The target is oxidized purine nucleoside triphosphate hydrolase from Bacillota.

Target sequence: MRDTTLCFPVDAAGRILLGRKKRGFGVSKWNGFGGKLEKGETFRQCAVRELWEETGLQAKGEDLELVGLLDFRFLAAPELNHLGYVYFVRSYEGIITETEEMEPKWFSAESLPYEQMWKGDKTWIPLLLTGKRIKGTVTFAEDNDTVYSIDIHNVDSLSD

Starting binder sequence: MDEEEREAFDEIRELAFELVAEGLVPGFRLRLAKDEDGDEYIQLEFEDADGRERRIRFVPDDAEFSRDAILEILRKLLEER

All structures and effects on binding described here come from a prediction model, not from experiments.

## Variant 1

Problem: On the binder's first helix, Phe17 rests against target Pro126 and Leu127. On its first strand, Leu30 forms a backbone hydrogen bond with target Ile150. What does Phe17Met + Leu30Phe do?

Solution: Predicted binding is about the same, so the starting design remains the parent sequence. Met17 keeps the old contacts and adds target Thr123, Phe30 keeps the backbone bond, and binder Phe28 gains contact with target Thr123 and Ile152. These hydrophobic exchanges seem tolerated.

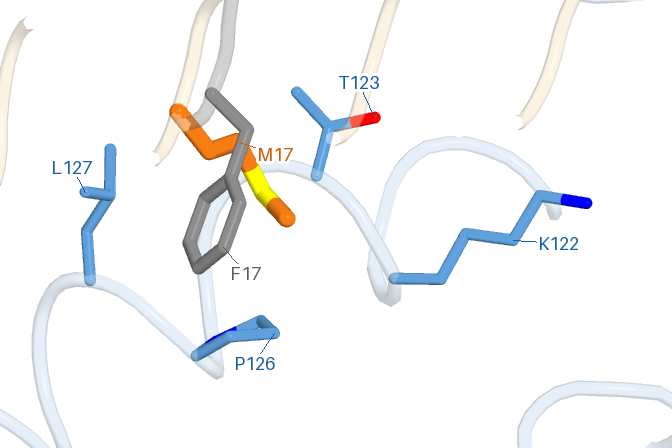
Phe17Met is shown with target Lys122, Thr123, Pro126 and Leu127, with the old side chain gray, the new one orange and the target blue. Each close-up shows one of several predicted models, with close polar atoms joined by dashes; only those that persist from model to model count as bonds in the text.

## Variant 2

Problem: Binder Val20, like Phe17, touches target Leu127. How does Phe17His + Val20Ile fare?

Solution: It scores level with the parent sequence, which stays. His17 hydrogen-bonds to the backbone of target Thr123, Ile20 extends to target Lys132, and binder Phe28 packs more widely. The added contacts bring no evident benefit.

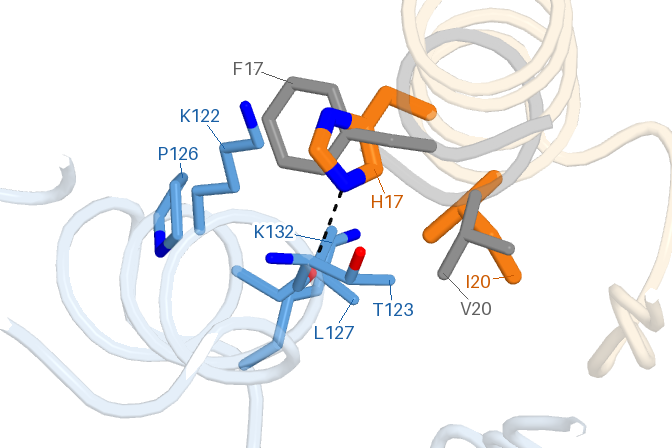
Phe17His + Val20Ile appears beside target Thr123, Pro126, Leu127 and Lys132.

## Variant 3

Problem: Binder Pro26 and Phe28 pair through their backbones with target Asn154 and Ile152, respectively. What follows from Pro26Arg + Phe28Leu?

Solution: The computed effect is neutral, and neither mutation is kept. Both pairings survive, probably because they use main-chain atoms. Arg26 adds a hydrogen bond to target Asn154, while binder Phe17 loses target Pro126 and Leu127, so gains and losses may cancel.

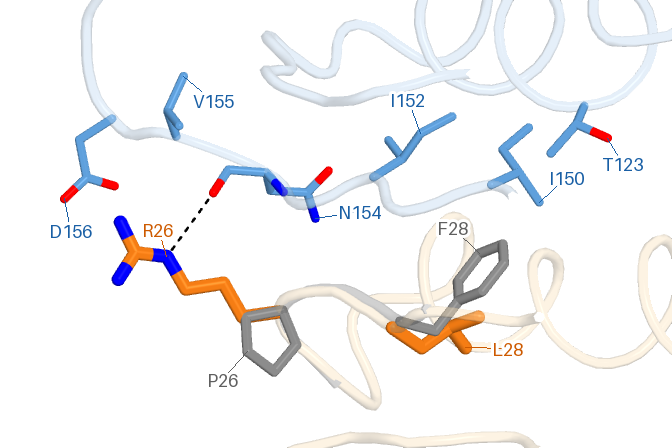
Pro26Arg + Phe28Leu is drawn with target Ile150, Ile152 and Asn154.

## Variant 4

Problem: On the binder's first strand, Arg29 lies against target Asp151, and Leu32 pairs with the backbone of target Tyr148. Does Arg29Asn + Leu32Met change anything?

Solution: This variant is predicted to bind more tightly and becomes the parent sequence. Asn29 hydrogen-bonds to Asp151, Met32 adds packing against Tyr148, and binder Phe28 meets target Ile150. A short amide may suit the nearby carboxylate, and flexible methionine the aromatic ring, but neither mutation is tested alone.

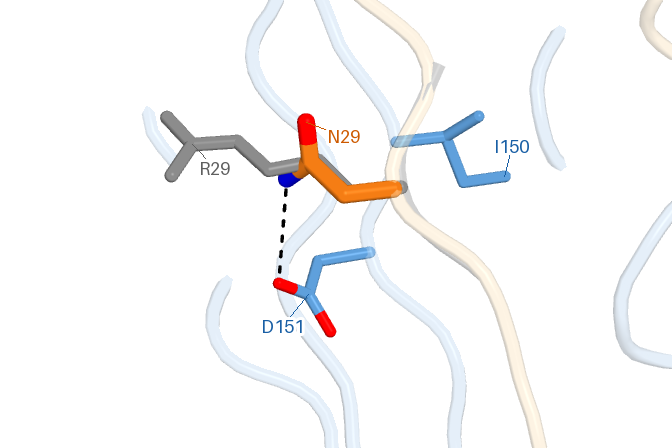
Arg29Asn is shown with target Ile150 and Asp151.

## Variant 5

Problem: Binder Asn29 now bonds to target Asp151, while Glu64, in a binder loop, has no lasting target contact. What about Asn29Phe + Glu64Gly?

Solution: Predicted binding is weaker, and the pair is dropped. Phe29 touches target Ser149 and Asp151 without the hydrogen bond, and binder Met32 loses its packing against target Tyr148. Those losses could matter here, or glycine could loosen the loop.

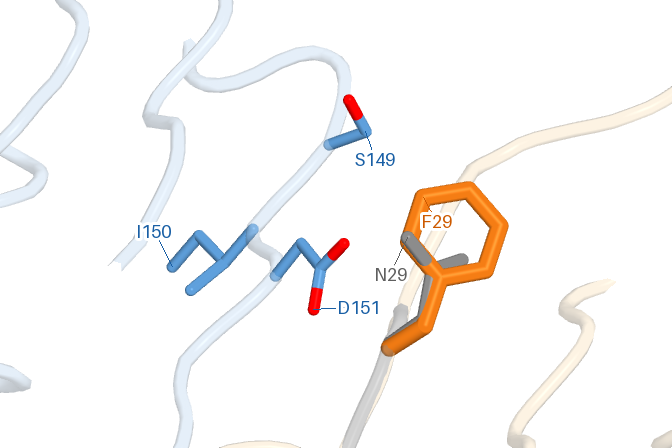
Asn29Phe appears with target Ser149, Ile150 and Asp151.

## Variant 6

Problem: Phe9, on the binder's first helix, sits against target Val147 and Tyr148, and binder Pro26 pairs with target Asn154. Where does Phe9Ile + Pro26Thr land?

Solution: It scores far below the parent sequence and is discarded. The binder cannot be placed reliably, so there are no new contacts to interpret. Losing the aromatic ring may remove an anchor, though threonine in the loop could also contribute.

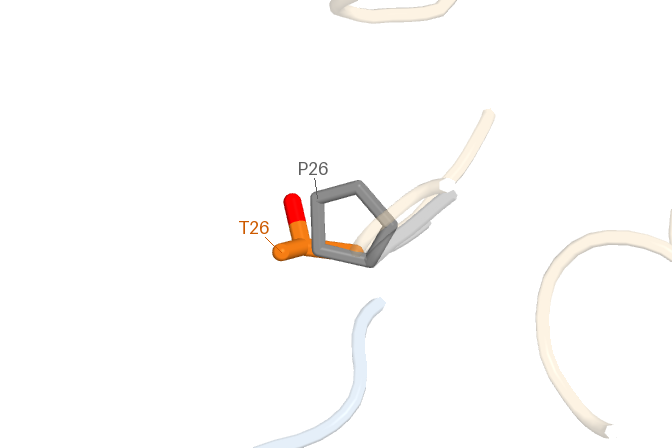
Pro26Thr is shown, with no target residue near enough to draw.

## Variant 7

Problem: Arg13, on the binder's first helix, hydrogen-bonds to target Thr123 and lies against target Lys122, also positively charged. Binder Phe17 covers target Thr123, Pro126 and Leu127. What does Arg13Met + Phe17Ala do?

Solution: Predicted binding is far stronger, and this becomes the parent sequence. Met13 packs against target Thr123 and Ile150, while Ala17 touches only Thr123. Binder Glu14 gains a salt bridge to target Lys122, and binder Phe28 packs against target Ile152. Methionine plausibly removes charge repulsion while supplying hydrophobic surface, and alanine may let the helix settle, but their shares cannot be separated.

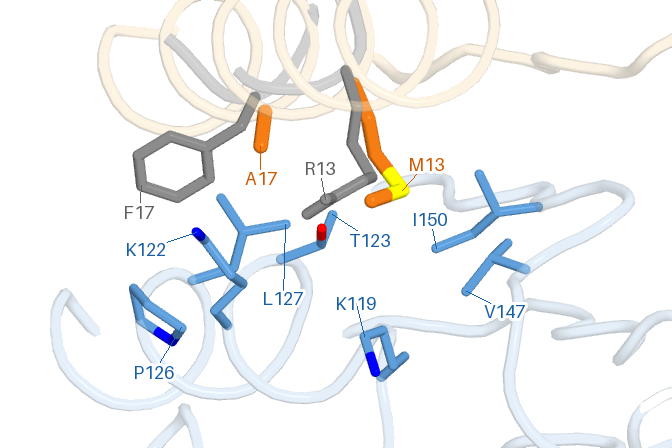
Arg13Met + Phe17Ala is drawn with target Lys122, Thr123, Pro126, Leu127 and Ile150.

## Variant 8

Problem: Binder Glu14 bridges to target Lys122, and binder Asn29 bonds to target Asp151. How does Glu14Asp + Asn29Phe compare?

Solution: It scores about the same, leaving the parent sequence in place. The shorter Asp14 still makes the salt bridge. Phe29 touches Asp151 without a hydrogen bond, suggesting that this bond is dispensable in the current background.

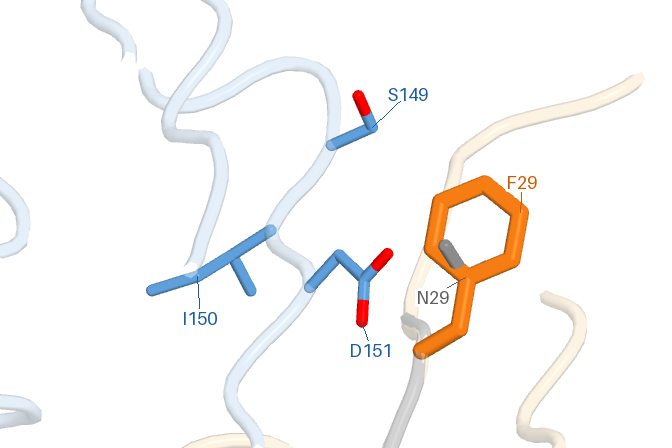
Asn29Phe is shown beside target Ser149, Ile150 and Asp151.

## Variant 9

Problem: Glu14Asp + Pro26Asp alters the binder's partners for target Lys122 and Asn154. What should we expect?

Solution: Predicted binding is essentially unchanged, and the pair is not adopted. The salt bridge and backbone bond both persist, so the loop apparently holds its place without proline's rigid ring.

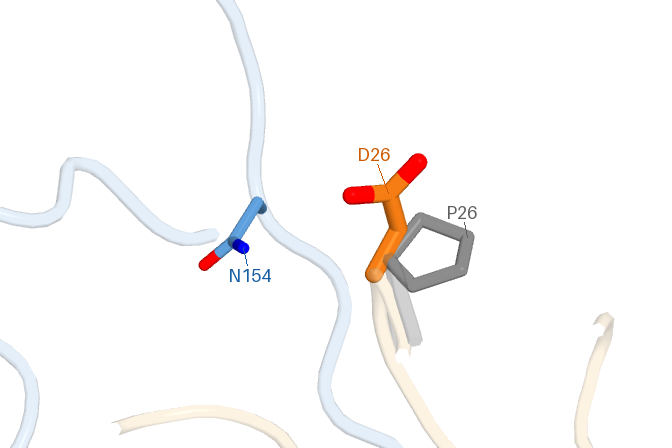
Pro26Asp appears next to target Asn154.

## Variant 10

Problem: Binder Pro26 pairs with target Asn154, whereas Asp48, on the binder's second strand, has no consistent target partner. Does Pro26Asp + Asp48Thr matter?

Solution: The computed effect is neutral, so the parent sequence stands. Asp26 keeps the backbone bond, and Thr48 stays out of the interface, which may explain the tolerance. Binder Glu14 loses packing against target Lys122 but retains the salt bridge.

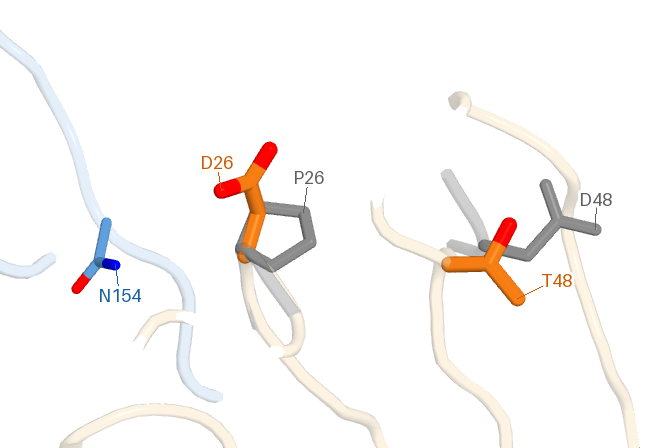
Pro26Asp + Asp48Thr is drawn with target Asn154.

## Variant 11

Problem: Along the binder's first strand, Asn29 bonds to target Asp151 and Arg31 leans on target Ser149. What comes of Asn29Phe + Arg31Gln?

Solution: The variant roughly ties with the parent sequence and is set aside. Phe29 contacts Ser149 and Asp151, Gln31 still meets Ser149, and binder Glu14 loses packing against target Lys122. This face of the strand seems to accept varied chemistry.

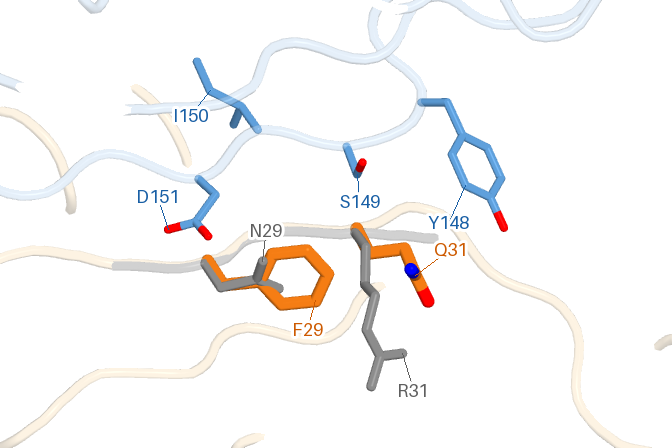
Asn29Phe + Arg31Gln is shown with target Tyr148 through Asp151.

## Variant 12

Problem: Binder Glu14 pairs its charge with target Lys122, and Gly27, on the binder's first strand, only grazes target Ile152 and His153. How does Glu14Gln + Gly27Val fare?

Solution: The pair is computed to be unfavorable and is not kept. Gln14 loses the salt bridge but hydrogen-bonds to target Thr123, while Val27 presses against His153. The lost charge may contribute, or branched valine may strain a backbone shape that glycine allows.

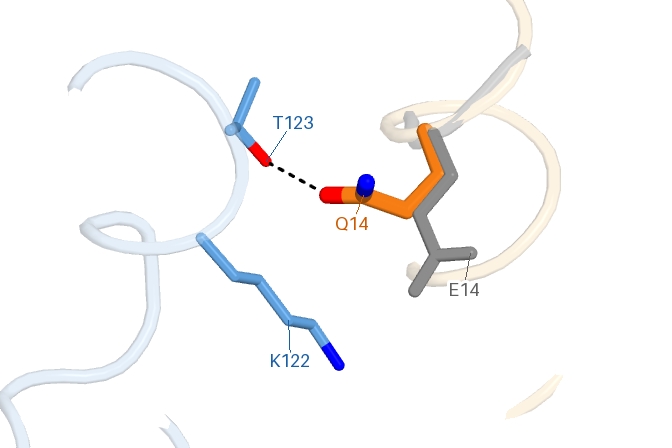
Glu14Gln appears with target Lys122 and Thr123.

## Variant 13

Problem: Binder Arg31 touches target Ser149, while Phe65, in a binder loop, makes no stable target contact. What does Arg31Gln + Phe65Leu bring?

Solution: Predicted binding hardly moves, and the parent sequence is retained. Gln31 keeps the Ser149 contact, and Leu65 gains none. Binder Glu14 loses its salt bridge to target Lys122, which suggests that the bridge is not essential.

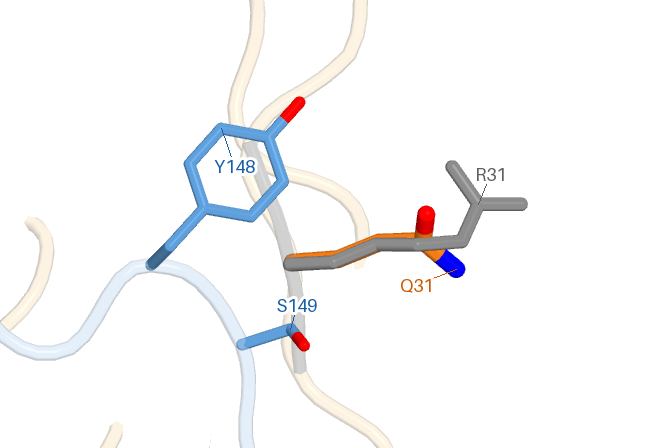
Arg31Gln is drawn beside target Tyr148 and Ser149.

## Variant 14

Problem: Arg6, early in the binder's first helix, rests on target Thr146, and binder Pro26 pairs with target Asn154. What about Arg6Ile + Pro26Asp?

Solution: It scores on a par with the parent sequence, which carries on. Both contacts remain, so the one with Thr146 apparently needs no positive charge.

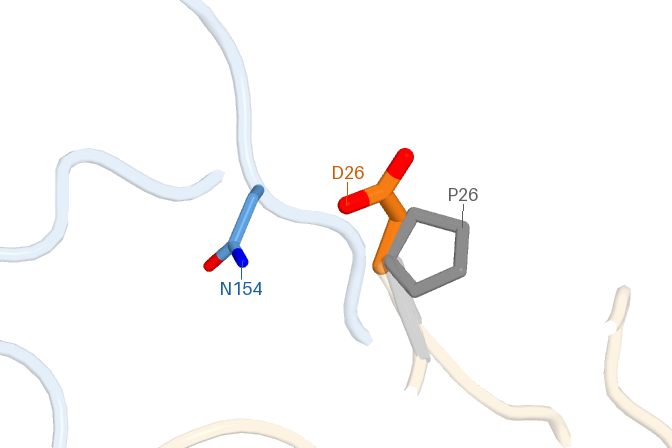
Pro26Asp is shown near target Asn154.

## Variant 15

Problem: On the binder's first helix, Ala17 touches target Thr123, and Ala21 just brushes target Leu127 and Lys132. Does Ala17Ser + Ala21Gln shift the prediction?

Solution: Computed binding is much the same, and neither mutation is kept. Ser17 hydrogen-bonds to the Thr123 backbone, and Gln21 reaches target Pro126, Leu127 and Thr130, while binder Glu14 parts from target Lys122. The cost of taking polar groups out of water may offset the new contacts.

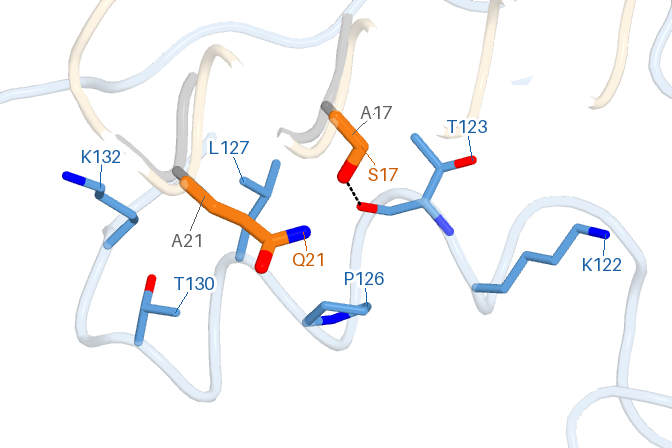
Ala17Ser + Ala21Gln appears with target Thr123, Pro126, Leu127 and Thr130.

## Variant 16

Problem: Binder Val20 packs against target Leu127, and binder Met32 against target Tyr148. What follows from Val20Ala + Met32Glu?

Solution: This variant is predicted to bind more weakly, so the parent sequence stays. Ala20 scarcely reaches Leu127, while Glu32 retains both the backbone bond and the packing with Tyr148. Lost hydrophobic contact, a charge beside the aromatic ring, or both may be responsible.

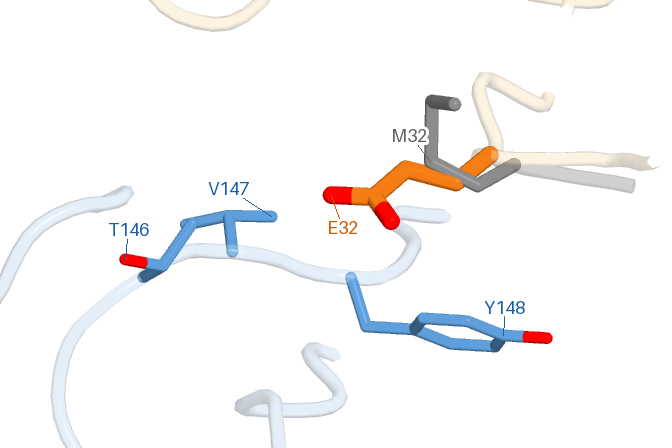
Met32Glu is drawn with target Thr146, Val147 and Tyr148.

## What this target wants

The best design carries Arg13Met + Phe17Ala + Arg29Asn + Leu32Met and is predicted to bind far more tightly than the start.

Final binder sequence: MDEEEREAFDEIMELAAELVAEGLVPGFNLRMAKDEDGDEYIQLEFEDADGRERRIRFVPDDAEFSRDAILEILRKLLEER

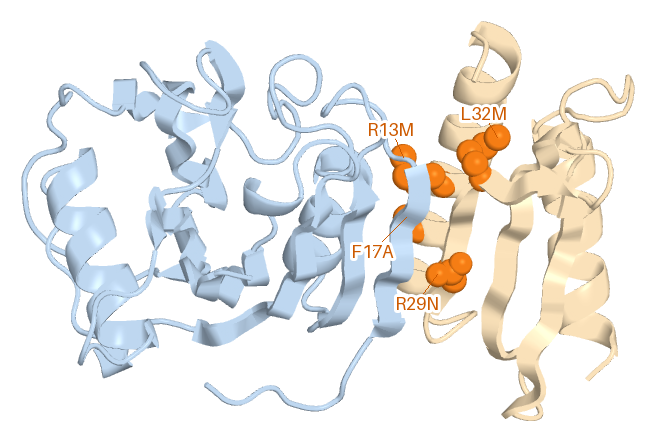
The final complex shows the target in pale blue and the binder in pale orange, with side chains that differ from the start as orange spheres.

The predictions favor a binder whose positions 26, 28, 30 and 32 pair through the backbone with target Asn154, Ile152, Ile150 and Tyr148. Hydrophobic side chains surround this pairing: binder Phe9 and Met32 against target Tyr148, binder Met13 and Phe28 against target Thr123 and Ile150, and binder Val20 against target Leu127. The largest predicted gain combines an uncharged residue at binder position 13 with a small one at 17.

Binder Glu14 and Asn29 offer polar partners to target Lys122 and Asp151, though each interaction can disappear without a computed penalty. Binder positions 6, 26, 29 and 31 accept quite different side chains, and extra contacts alone do not ensure a gain.

The predictions argue against a positive charge beside target Lys122. They also suggest caution about removing the ring at binder position 9, shrinking 20, enlarging 27, charging 32 or placing glycine at 64, although each warning rests on paired mutations.